Mutating an antibody Fv against a DUF3221 domain-containing protein

The antibody covers a patch of strands and loops on its target, a DUF3221 domain-containing protein. The surface includes an acidic stretch, a tyrosine on a strand, and a loop carrying lysine and glutamate side by side. All structures and effects on binding here come from computation, not experiment.

Target sequence: MKKLLMLISIISLFTVGCTSNNSNEKGKIDIRGKVTSINIDGDNSTILVEGKLEDDTNYDEAYITITKDTKIQKYDMDDSFNSSELELGFIVEVIFEGPVKETSPAQGTAKVLKIISE

Starting Fv: VH: EVQLVESGGGLVKPGGSLRLSCAASGFTFSRQFMNWVRQAPGKGLEWVGRIRRKSYGYPTDYAAPVKGRFTISRDDSKNTLYLQMNSLKSEDTAVYYCTTDLVPFGPFPEYSYWGQGTLVTVSS VL: QSVLTQPPSVSGAPGQRVTISCTGSSSNIGVDPGVYWYQQLPGTAPKLIIYGNDKRLSGVPDRFSASKSGPSASLAITGLQAEDEADYYCQSTDYSVRVSWVFGTGTKVTVL

Folding the sequences together gives this model.
């Protein structure tokens, strides 16, 4: 399964005070929600994602940095998008890279961003 | 502008109890995580604990020296943070601050707002 | 519980440079994406001056700068002025057991 990649995120989630402690985990997604803000700053962009805390997620709202190393996928296809094709209103799932700063909204860097709905 | 005002400090004997309040204004209190930090006279800053917002179910976290004795709560309808302190010890003597971090304009800048503090003295 | 170690005091003449070390661990400063620095004047609450490891808040003079390397952070004050005399604290998030805040032991800056 995706346990090895999710283990890195799970370790960060445990150190960040993860609240999802139920037995129904199917691999961890850090945040799932709607893109409600996009800011571009040079080679990086920052998006605001707003959603609900779900059984398999750790954050409801986050500012997320997208870097050149972020893997952007669309739906369940293993396609890489290296573009600013992210738009307001997209529903995304994000797995963070490294520790998350637990401000409100949270702040993290995207390792993988999957577009679920346009 | 942002204001945090602590109250409820005072003199209490060891083993006693005290409840602190922190009145908040100038921001959307219900969307913030809130923290308590204390500073013993002439000493450094020590984190006491945190309460998260309603969407997370109001979970709390505590520093080891206070866990089991202190309880953080909030009333979002009154924009008020609370600290219930039980089984007080002399080492709990400190100025108690409520504080929050705001990110009002995207991920930057971050702001850290503190109240003026309220003094708790635990002494025979 | 780990603490962030700072020198108890540093001093310098007006116009000089002082630095304040803040030594933590791989479970806090070493992984924290945003170390904070506070200035505390006597009888007042701490005031945030640096966030995000090295970013100054608006209104903080550019003679204040900060950095981190591995488990350690540093605050530098160049062109030291009398008004810089205060206590300074670093703060990090600690990720070892639960997400918690950890403060430095504090450094008194004296302007000679």

HC and LC mark the antibody's heavy and light chains, numbered sequentially along each; residues with no chain label belong to the target. At the start, HC CDR1 and CDR2 meet Asp60 and Glu61, HC CDR3 lies over Tyr63, and the LC faces Pro99 through Glu102. Each round mutates the best design so far, the reference, and is compared with it.

Round 1 changes HC glutamate 110 to leucine and LC aspartate 94 to glycine. The glutamate rests against Lys101 and hydrogen bonds to Gln107; the aspartate has no lasting contact. The variant's predicted affinity stays about level, so the starting design remains the reference. The leucine is disengaged and the glycine grazes Lys101. The pose shifts, and gains near Glu102 and Thr103 may offset the losses.

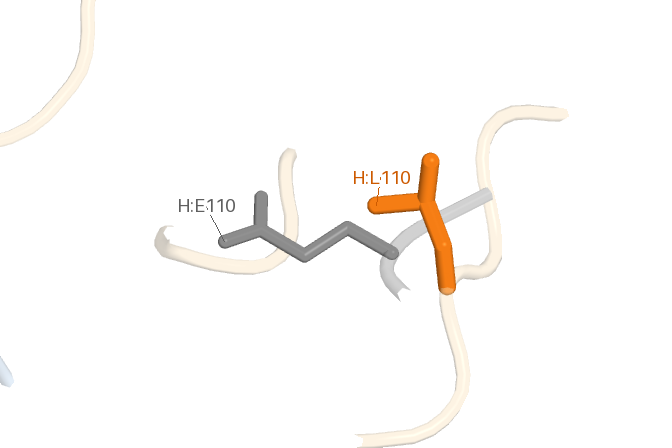
HC glutamate 110 to leucine, old binder overlaid on the new pose, with the old side chain gray, the new orange, and no target residue (blue in other close-ups) near enough to draw. Here and below, any dashes link polar atoms that lie close in one sampled model; only those that persist from model to model count as bonds in the text.

Round 2 changes HC proline 104 to glutamate and LC threonine 93 to aspartate, neither old residue holding a steady contact. Bearing these mutations, the antibody is predicted to bind more strongly and becomes the reference. In a shifted pose, LC Asp93 forms a salt bridge with Lys101, and the backbones of HC Glu104 and HC Leu102 hydrogen bond to Gln107. Charge pairing and release of the proline's backbone constraint could each help, but their shares cannot be separated.

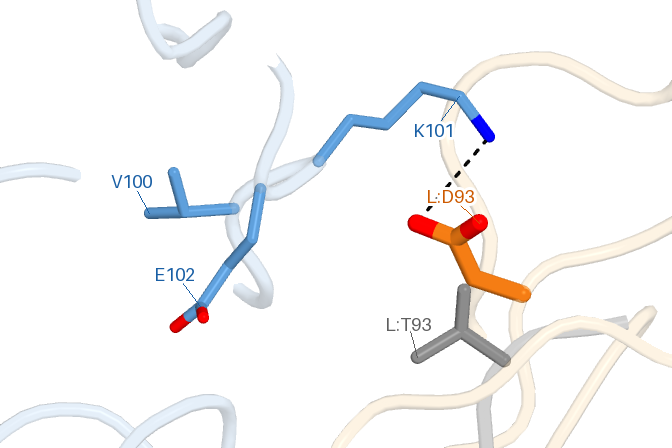
LC threonine 93 to aspartate, with target Val100, Lys101 and Glu102.

Round 3 changes HC phenylalanine 105 to asparagine and LC glycine 34 to glutamate. The ring now lies against Thr46 and Tyr63, and the glycine backbone bonds to Lys101. The pair renders the antibody a weaker predicted binder. LC Glu34 keeps that bond, but the asparagine loses touch, the pose moves, and the backbone bonds to Gln107 go. A small amide is probably a poor substitute for aromatic packing.

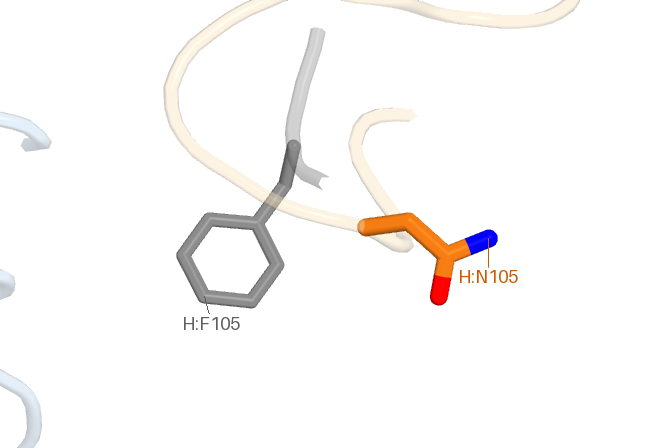
HC phenylalanine 105 to asparagine, old binder overlaid on the new pose, with no target residue near enough to draw.

Round 4 changes HC arginine 53 to glutamate and HC glycine 106 to serine. The arginine pairs with Asp60 and Glu61 and hydrogen bonds to Ser104; the glycine skims Asn39. Predicted affinity sinks far below the reference. The serine still only skims Asn39, while HC Glu53 puts negative charge beside Asp60 and the pose shifts. Trading salt bridges for repulsion is the likely problem.

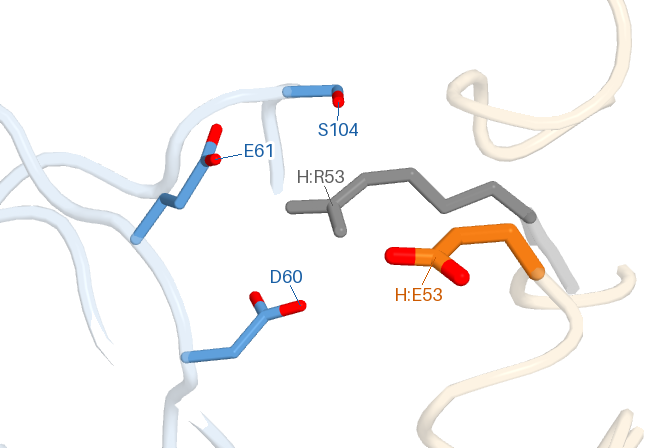
HC arginine 53 to glutamate, with target Asp60, Glu61 and Ser104.

Round 5 changes HC arginine 50 to serine and LC glycine 34 to tyrosine. The arginine has no stable partner on the target, and the glycine makes its backbone bond to Lys101. With both mutations, the antibody is expected to bind less strongly. Yet the tyrosine keeps the bond and adds packing against Lys101, while the serine stays clear. The contacts do not explain the decline.

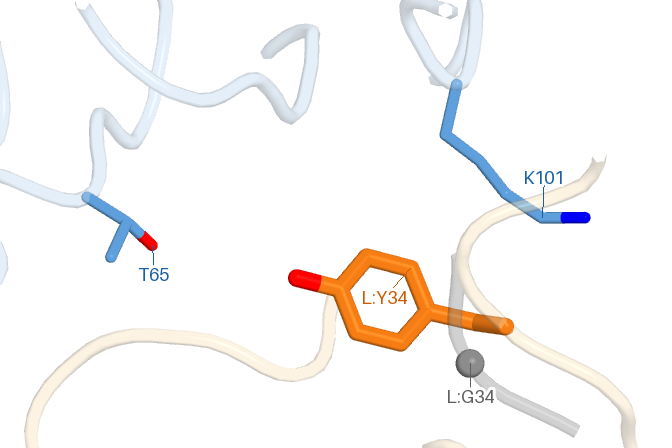
LC glycine 34 to tyrosine, with target Thr65 and Lys101.

Round 6 changes HC phenylalanine 105 to lysine and LC aspartate 93 to asparagine, replacing the ring on Thr46 and Tyr63 and the acid paired with Lys101. This makes modelled binding weaker. Both new residues only brush the target, and the shifted pose loses backbone bonds to Gln107. Lysine probably lacks the flat face for this strand surface, and asparagine keeps aspartate's shape without its charge.

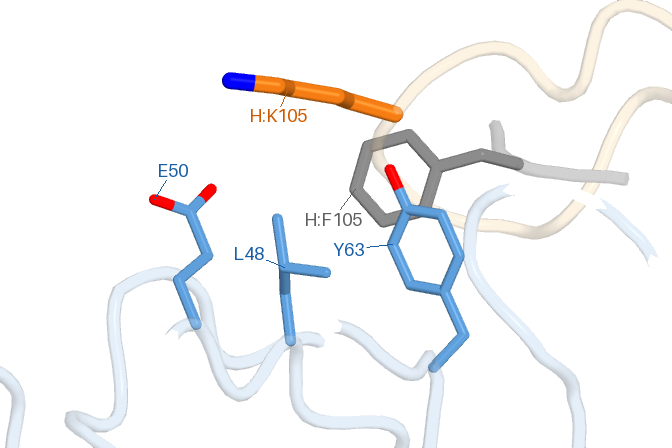
HC phenylalanine 105 to lysine, old binder overlaid on the new pose, with target Leu48, Glu50 and Tyr63.

Round 7 changes HC phenylalanine 33 to glutamine and HC leucine 102 to asparagine. The ring covers Glu102, Thr103 and Ser104, and the leucine backbone bonds to Gln107. Predicted affinity rises above the reference, and both mutations are carried forward. The glutamine hydrogen bonds to the Glu102 backbone, while the asparagine preserves the Gln107 bond. HC Arg50 takes over the Glu102 salt bridge from HC Arg52, and HC Val103 settles against Gln107. An amide may suit this polar loop better than a ring, though neither mutation is tested alone.

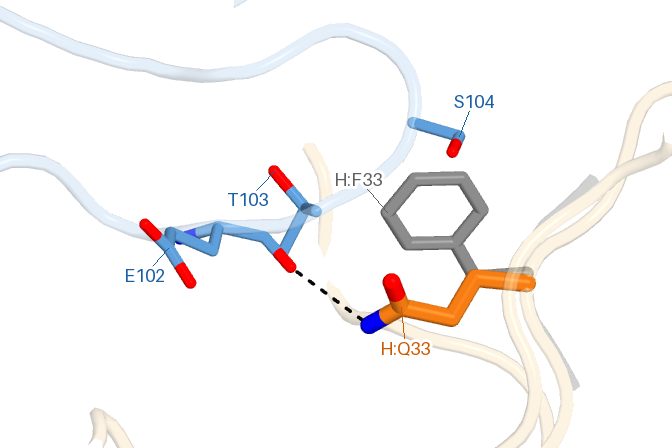
HC phenylalanine 33 to glutamine, with target Glu102, Thr103 and Ser104.

Round 8 changes HC proline 107 to alanine and LC aspartate 93 to asparagine. The proline sits against Asn39, and the aspartate pairs with Lys101. So altered, the antibody is predicted to bind much less strongly. The alanine disengages, the asparagine hardly reaches Lys101, and LC Asp32 also loses its salt bridge to that lysine. A new one from HC Glu104 apparently cannot compensate, and removing proline may also loosen the loop.

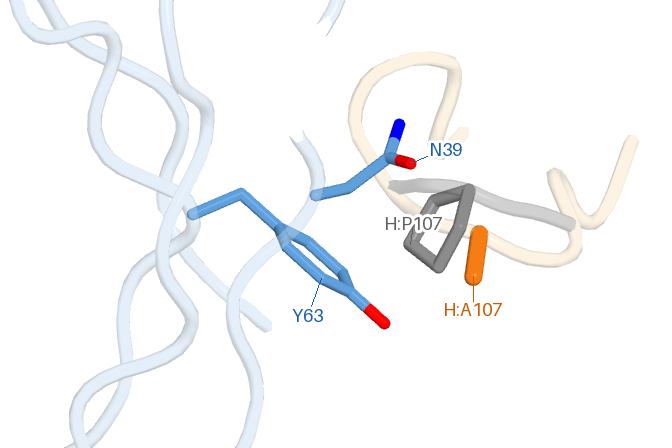
HC proline 107 to alanine, with target Asn39 and Tyr63.

Round 9 changes HC valine 103 to serine and LC tyrosine 95 to aspartate. The valine nestles among Tyr63, Pro105 and Gln107, and the tyrosine covers Pro99 and Val100. The mutations leave a far weaker binder in the calculation. Both replacements make only glancing contact, the pose moves, and HC CDR3 loses its backbone bonds to Gln107. Small polar groups probably cannot replace the nonpolar packing.

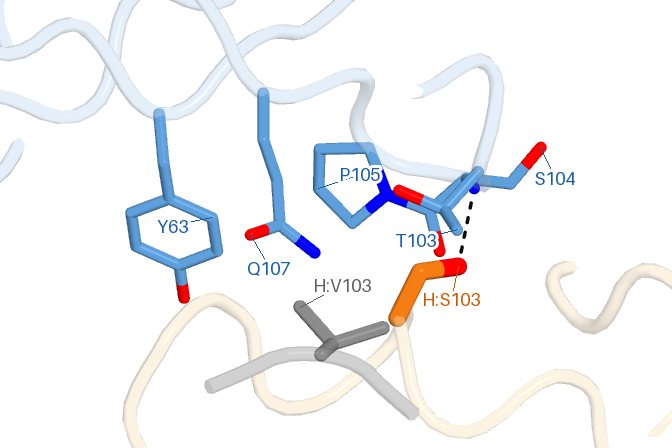
HC valine 103 to serine, with target Tyr63, Thr103, Ser104, Pro105 and Gln107.

Round 10 changes HC serine 55 to arginine and HC phenylalanine 105 to proline. The serine hydrogen bonds to Asp60; the phenylalanine now contacts Tyr63, Gln107 and Gly108, with a backbone bond to Gln107. Computed affinity falls far below the reference. The arginine gains a salt bridge to Asp60, but neighboring HC Tyr56 comes off Tyr59. The proline retains only Tyr63, and its lack of an aromatic ring and a backbone NH plausibly outweighs the new charge pair.

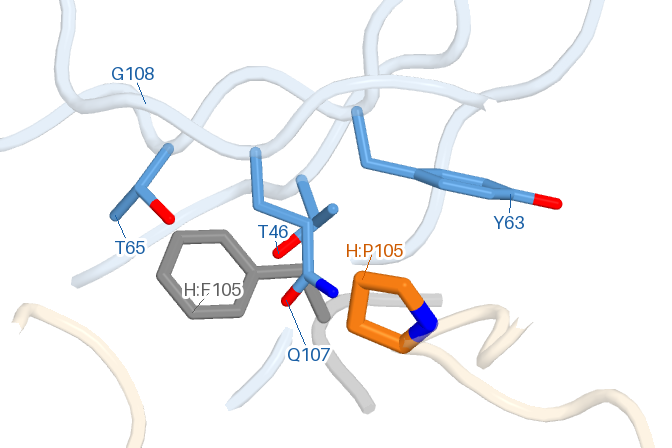
HC phenylalanine 105 to proline, with target Thr46, Tyr63, Thr65, Gln107 and Gly108.

Round 11 changes HC arginine 31 to glutamate and LC glycine 34 to proline. The arginine pairs with Glu61, and the glycine backbone bonds to Lys101. Carrying both, the antibody is expected to bind far less tightly. HC Glu31 now faces the like charge of Glu61, the proline makes no lasting contact, and LC Asp32 and LC Pro33 let go of Lys101. Repulsion and a disturbed LC CDR1 backbone probably both contribute.

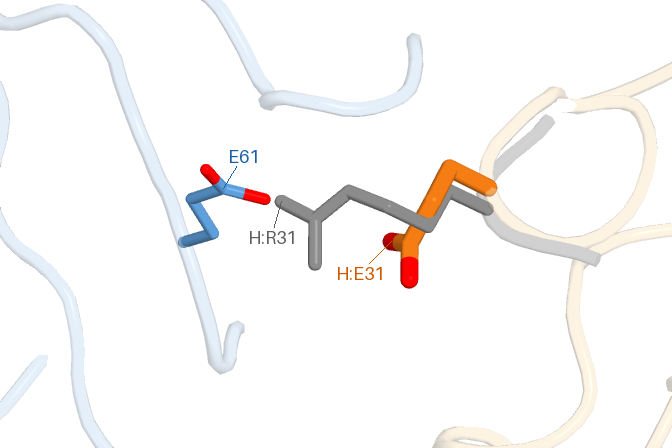
HC arginine 31 to glutamate, with target Glu61.

Round 12 changes HC tyrosine 56 to tryptophan and HC aspartate 101 to glycine. The tyrosine lies against Leu53, Tyr59 and Asp60, hydrogen bonding to the Asp60 backbone and side chain; the aspartate touches Thr103. The pair makes predicted binding much weaker. No reliable pose emerges, so blaming the lost hydroxyl, the larger ring or a floppier HC CDR3 is conjecture.

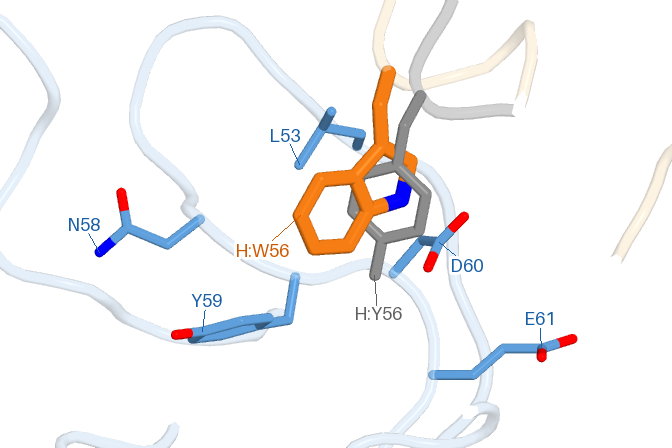
HC tyrosine 56 to tryptophan, with target Leu53, Asn58, Tyr59, Asp60 and Glu61.

Round 13 changes HC phenylalanine 105 to arginine and HC glycine 106 to threonine. The phenylalanine engages Tyr63, Gln107 and Gly108, while the glycine grazes Tyr63. Modelled affinity drops far beneath the reference. The arginine finds Leu48, Pro105 and a salt bridge with Glu61, and the threonine brushes Ser37. Backbone bonds to Gln107 are lost, suggesting that the new contacts come at the cost of the loop's seating.

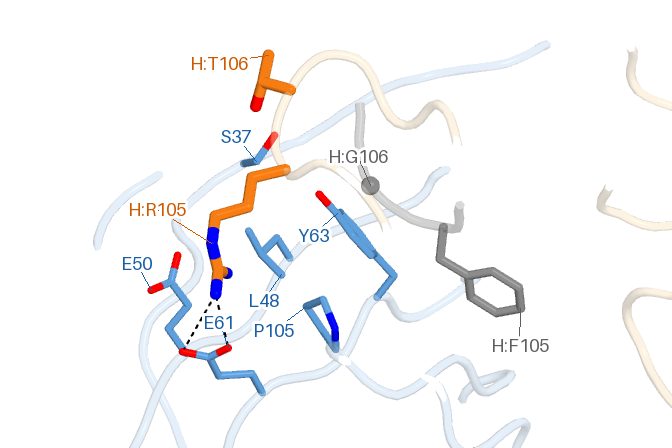
HC phenylalanine 105 to arginine and HC glycine 106 to threonine, old binder overlaid on the new pose, with target Ser37, Leu48, Glu61, Tyr63 and Pro105.

Round 14 changes HC aspartate 101 to valine and LC aspartate 93 to glutamate. The first touches Thr103, and the second pairs with Lys101. With these mutations, the antibody is predicted to bind much more weakly. The valine keeps Thr103, but the glutamate leans on Lys101 without a salt bridge and bonds to the Glu102 backbone. The pose shifts and Gln107 contacts are lost. The extra methylene may carry the charge past its partner.

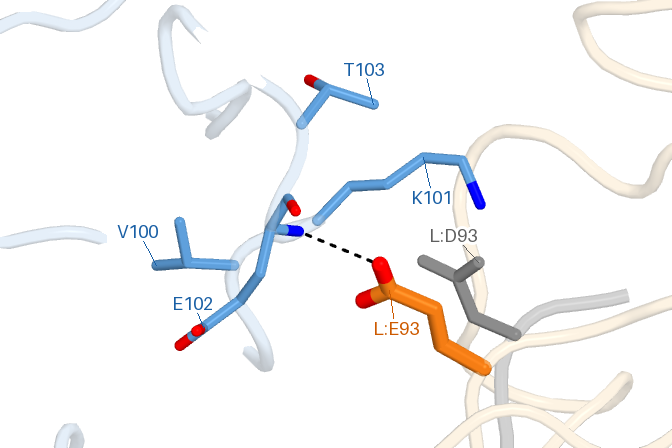
LC aspartate 93 to glutamate, with target Val100, Lys101, Glu102 and Thr103.

Round 15 changes LC aspartate 32 to asparagine and LC tyrosine 36 to phenylalanine. The aspartate forms a salt bridge with Lys101, which the tyrosine just reaches. Together they render the antibody a far poorer predicted binder. Both replacements merely graze Lys101, which also loses its bonds to LC Gly34 and LC Asp93 and pairs with HC Glu104. Removing a charge and a hydroxyl seems to unravel the lysine's polar surroundings.

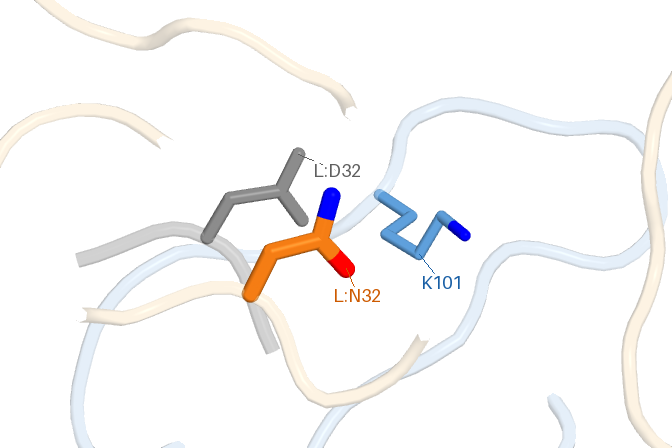
LC aspartate 32 to asparagine, with target Lys101.

Round 16 changes HC serine 55 to tryptophan and LC aspartate 93 to asparagine. The serine hydrogen bonds to Asp60, and the aspartate pairs with Lys101. Expected affinity lands far below the reference. The pose is too uncertain to read contacts from, though bulk beside Asp60 and lost charge beside Lys101 are both plausible causes.

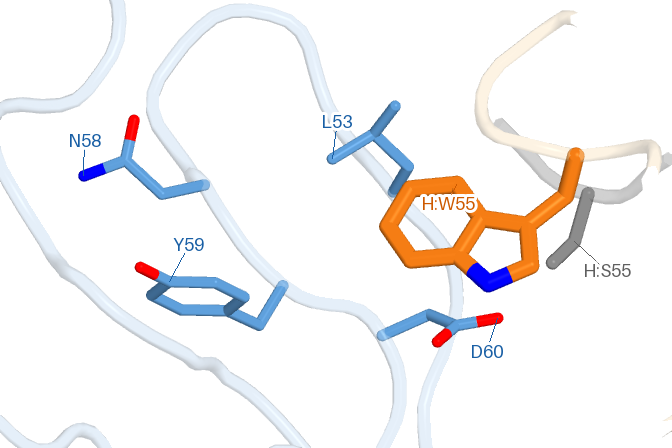
HC serine 55 to tryptophan, with target Leu53, Asn58, Tyr59 and Asp60.

Round 17 changes HC aspartate 101 to tyrosine and HC glycine 106 to leucine. The aspartate rests on Thr103, and the glycine skims Tyr63. Bearing both, the antibody binds far less strongly in the model. The leucine reaches Asn39, but the tyrosine scarcely meets Thr103, and backbone bonds to Gln107 disappear. The added bulk probably disturbs the fit of HC CDR3.

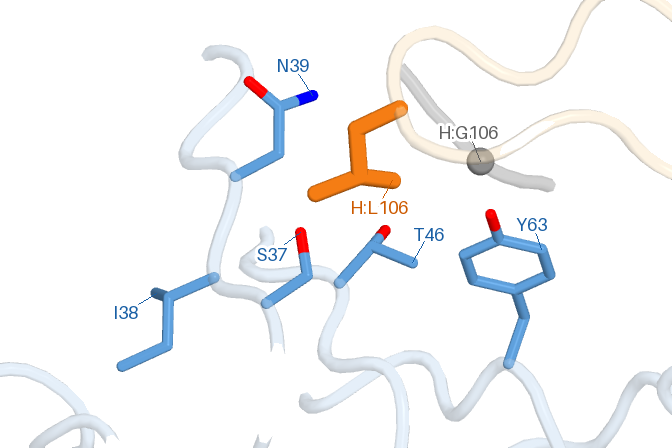
HC glycine 106 to leucine, with target Ser37, Ile38, Asn39, Thr46 and Tyr63.

The best design is the one from round 7, carrying HC Gln33, HC Asn102, HC Glu104 and LC Asp93. Its interface is confidently modelled, and it is predicted to bind far better than the start.

Final Fv: VH: EVQLVESGGGLVKPGGSLRLSCAASGFTFSRQQMNWVRQAPGKGLEWVGRIRRKSYGYPTDYAAPVKGRFTISRDDSKNTLYLQMNSLKSEDTAVYYCTTDNVEFGPFPEYSYWGQGTLVTVSS VL: QSVLTQPPSVSGAPGQRVTISCTGSSSNIGVDPGVYWYQQLPGTAPKLIIYGNDKRLSGVPDRFSASKSGPSASLAITGLQAEDEADYYCQSDDYSVRVSWVFGTGTKVTVL

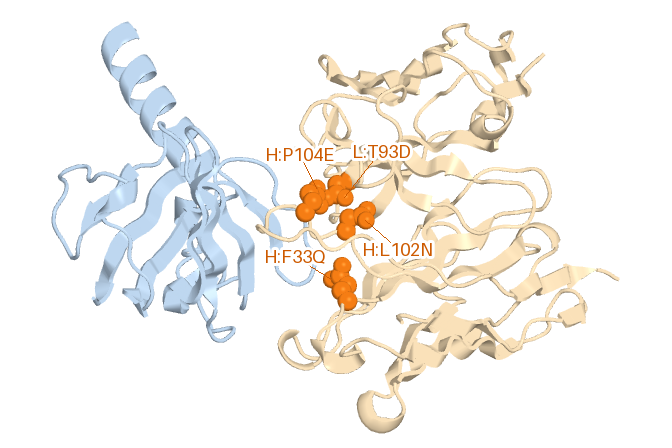
The final complex, target pale blue and antibody pale orange, with side chains that differ from the start as orange spheres.

Because the mutations come in pairs, preferences at single positions remain inferences. The predictions favor well-placed complementary charges: HC Arg31 and HC Arg53 at the acidic Asp60 and Glu61 stretch, HC Arg50 at Glu102, and the short acids LC Asp32 and LC Asp93 around Lys101. They favor hydrogen bonding side chains at HC Ser55 and HC Tyr56 for Asp60, and at HC Gln33 for the Glu102 backbone. Nonpolar or aromatic packing belongs at HC Val103 and HC Phe105 over Tyr63, and at LC Tyr95 over Pro99 and Val100, with the HC CDR3 backbone bonded to Gln107.

The predictions argue against acids facing the acidic stretch, neutralizing or lengthening the partners of Lys101, replacing the HC Phe105 ring, and adding bulk at HC Ser55, HC Gly106 or LC Gly34. A new salt bridge appears not to be worth unseating the contacts already in place.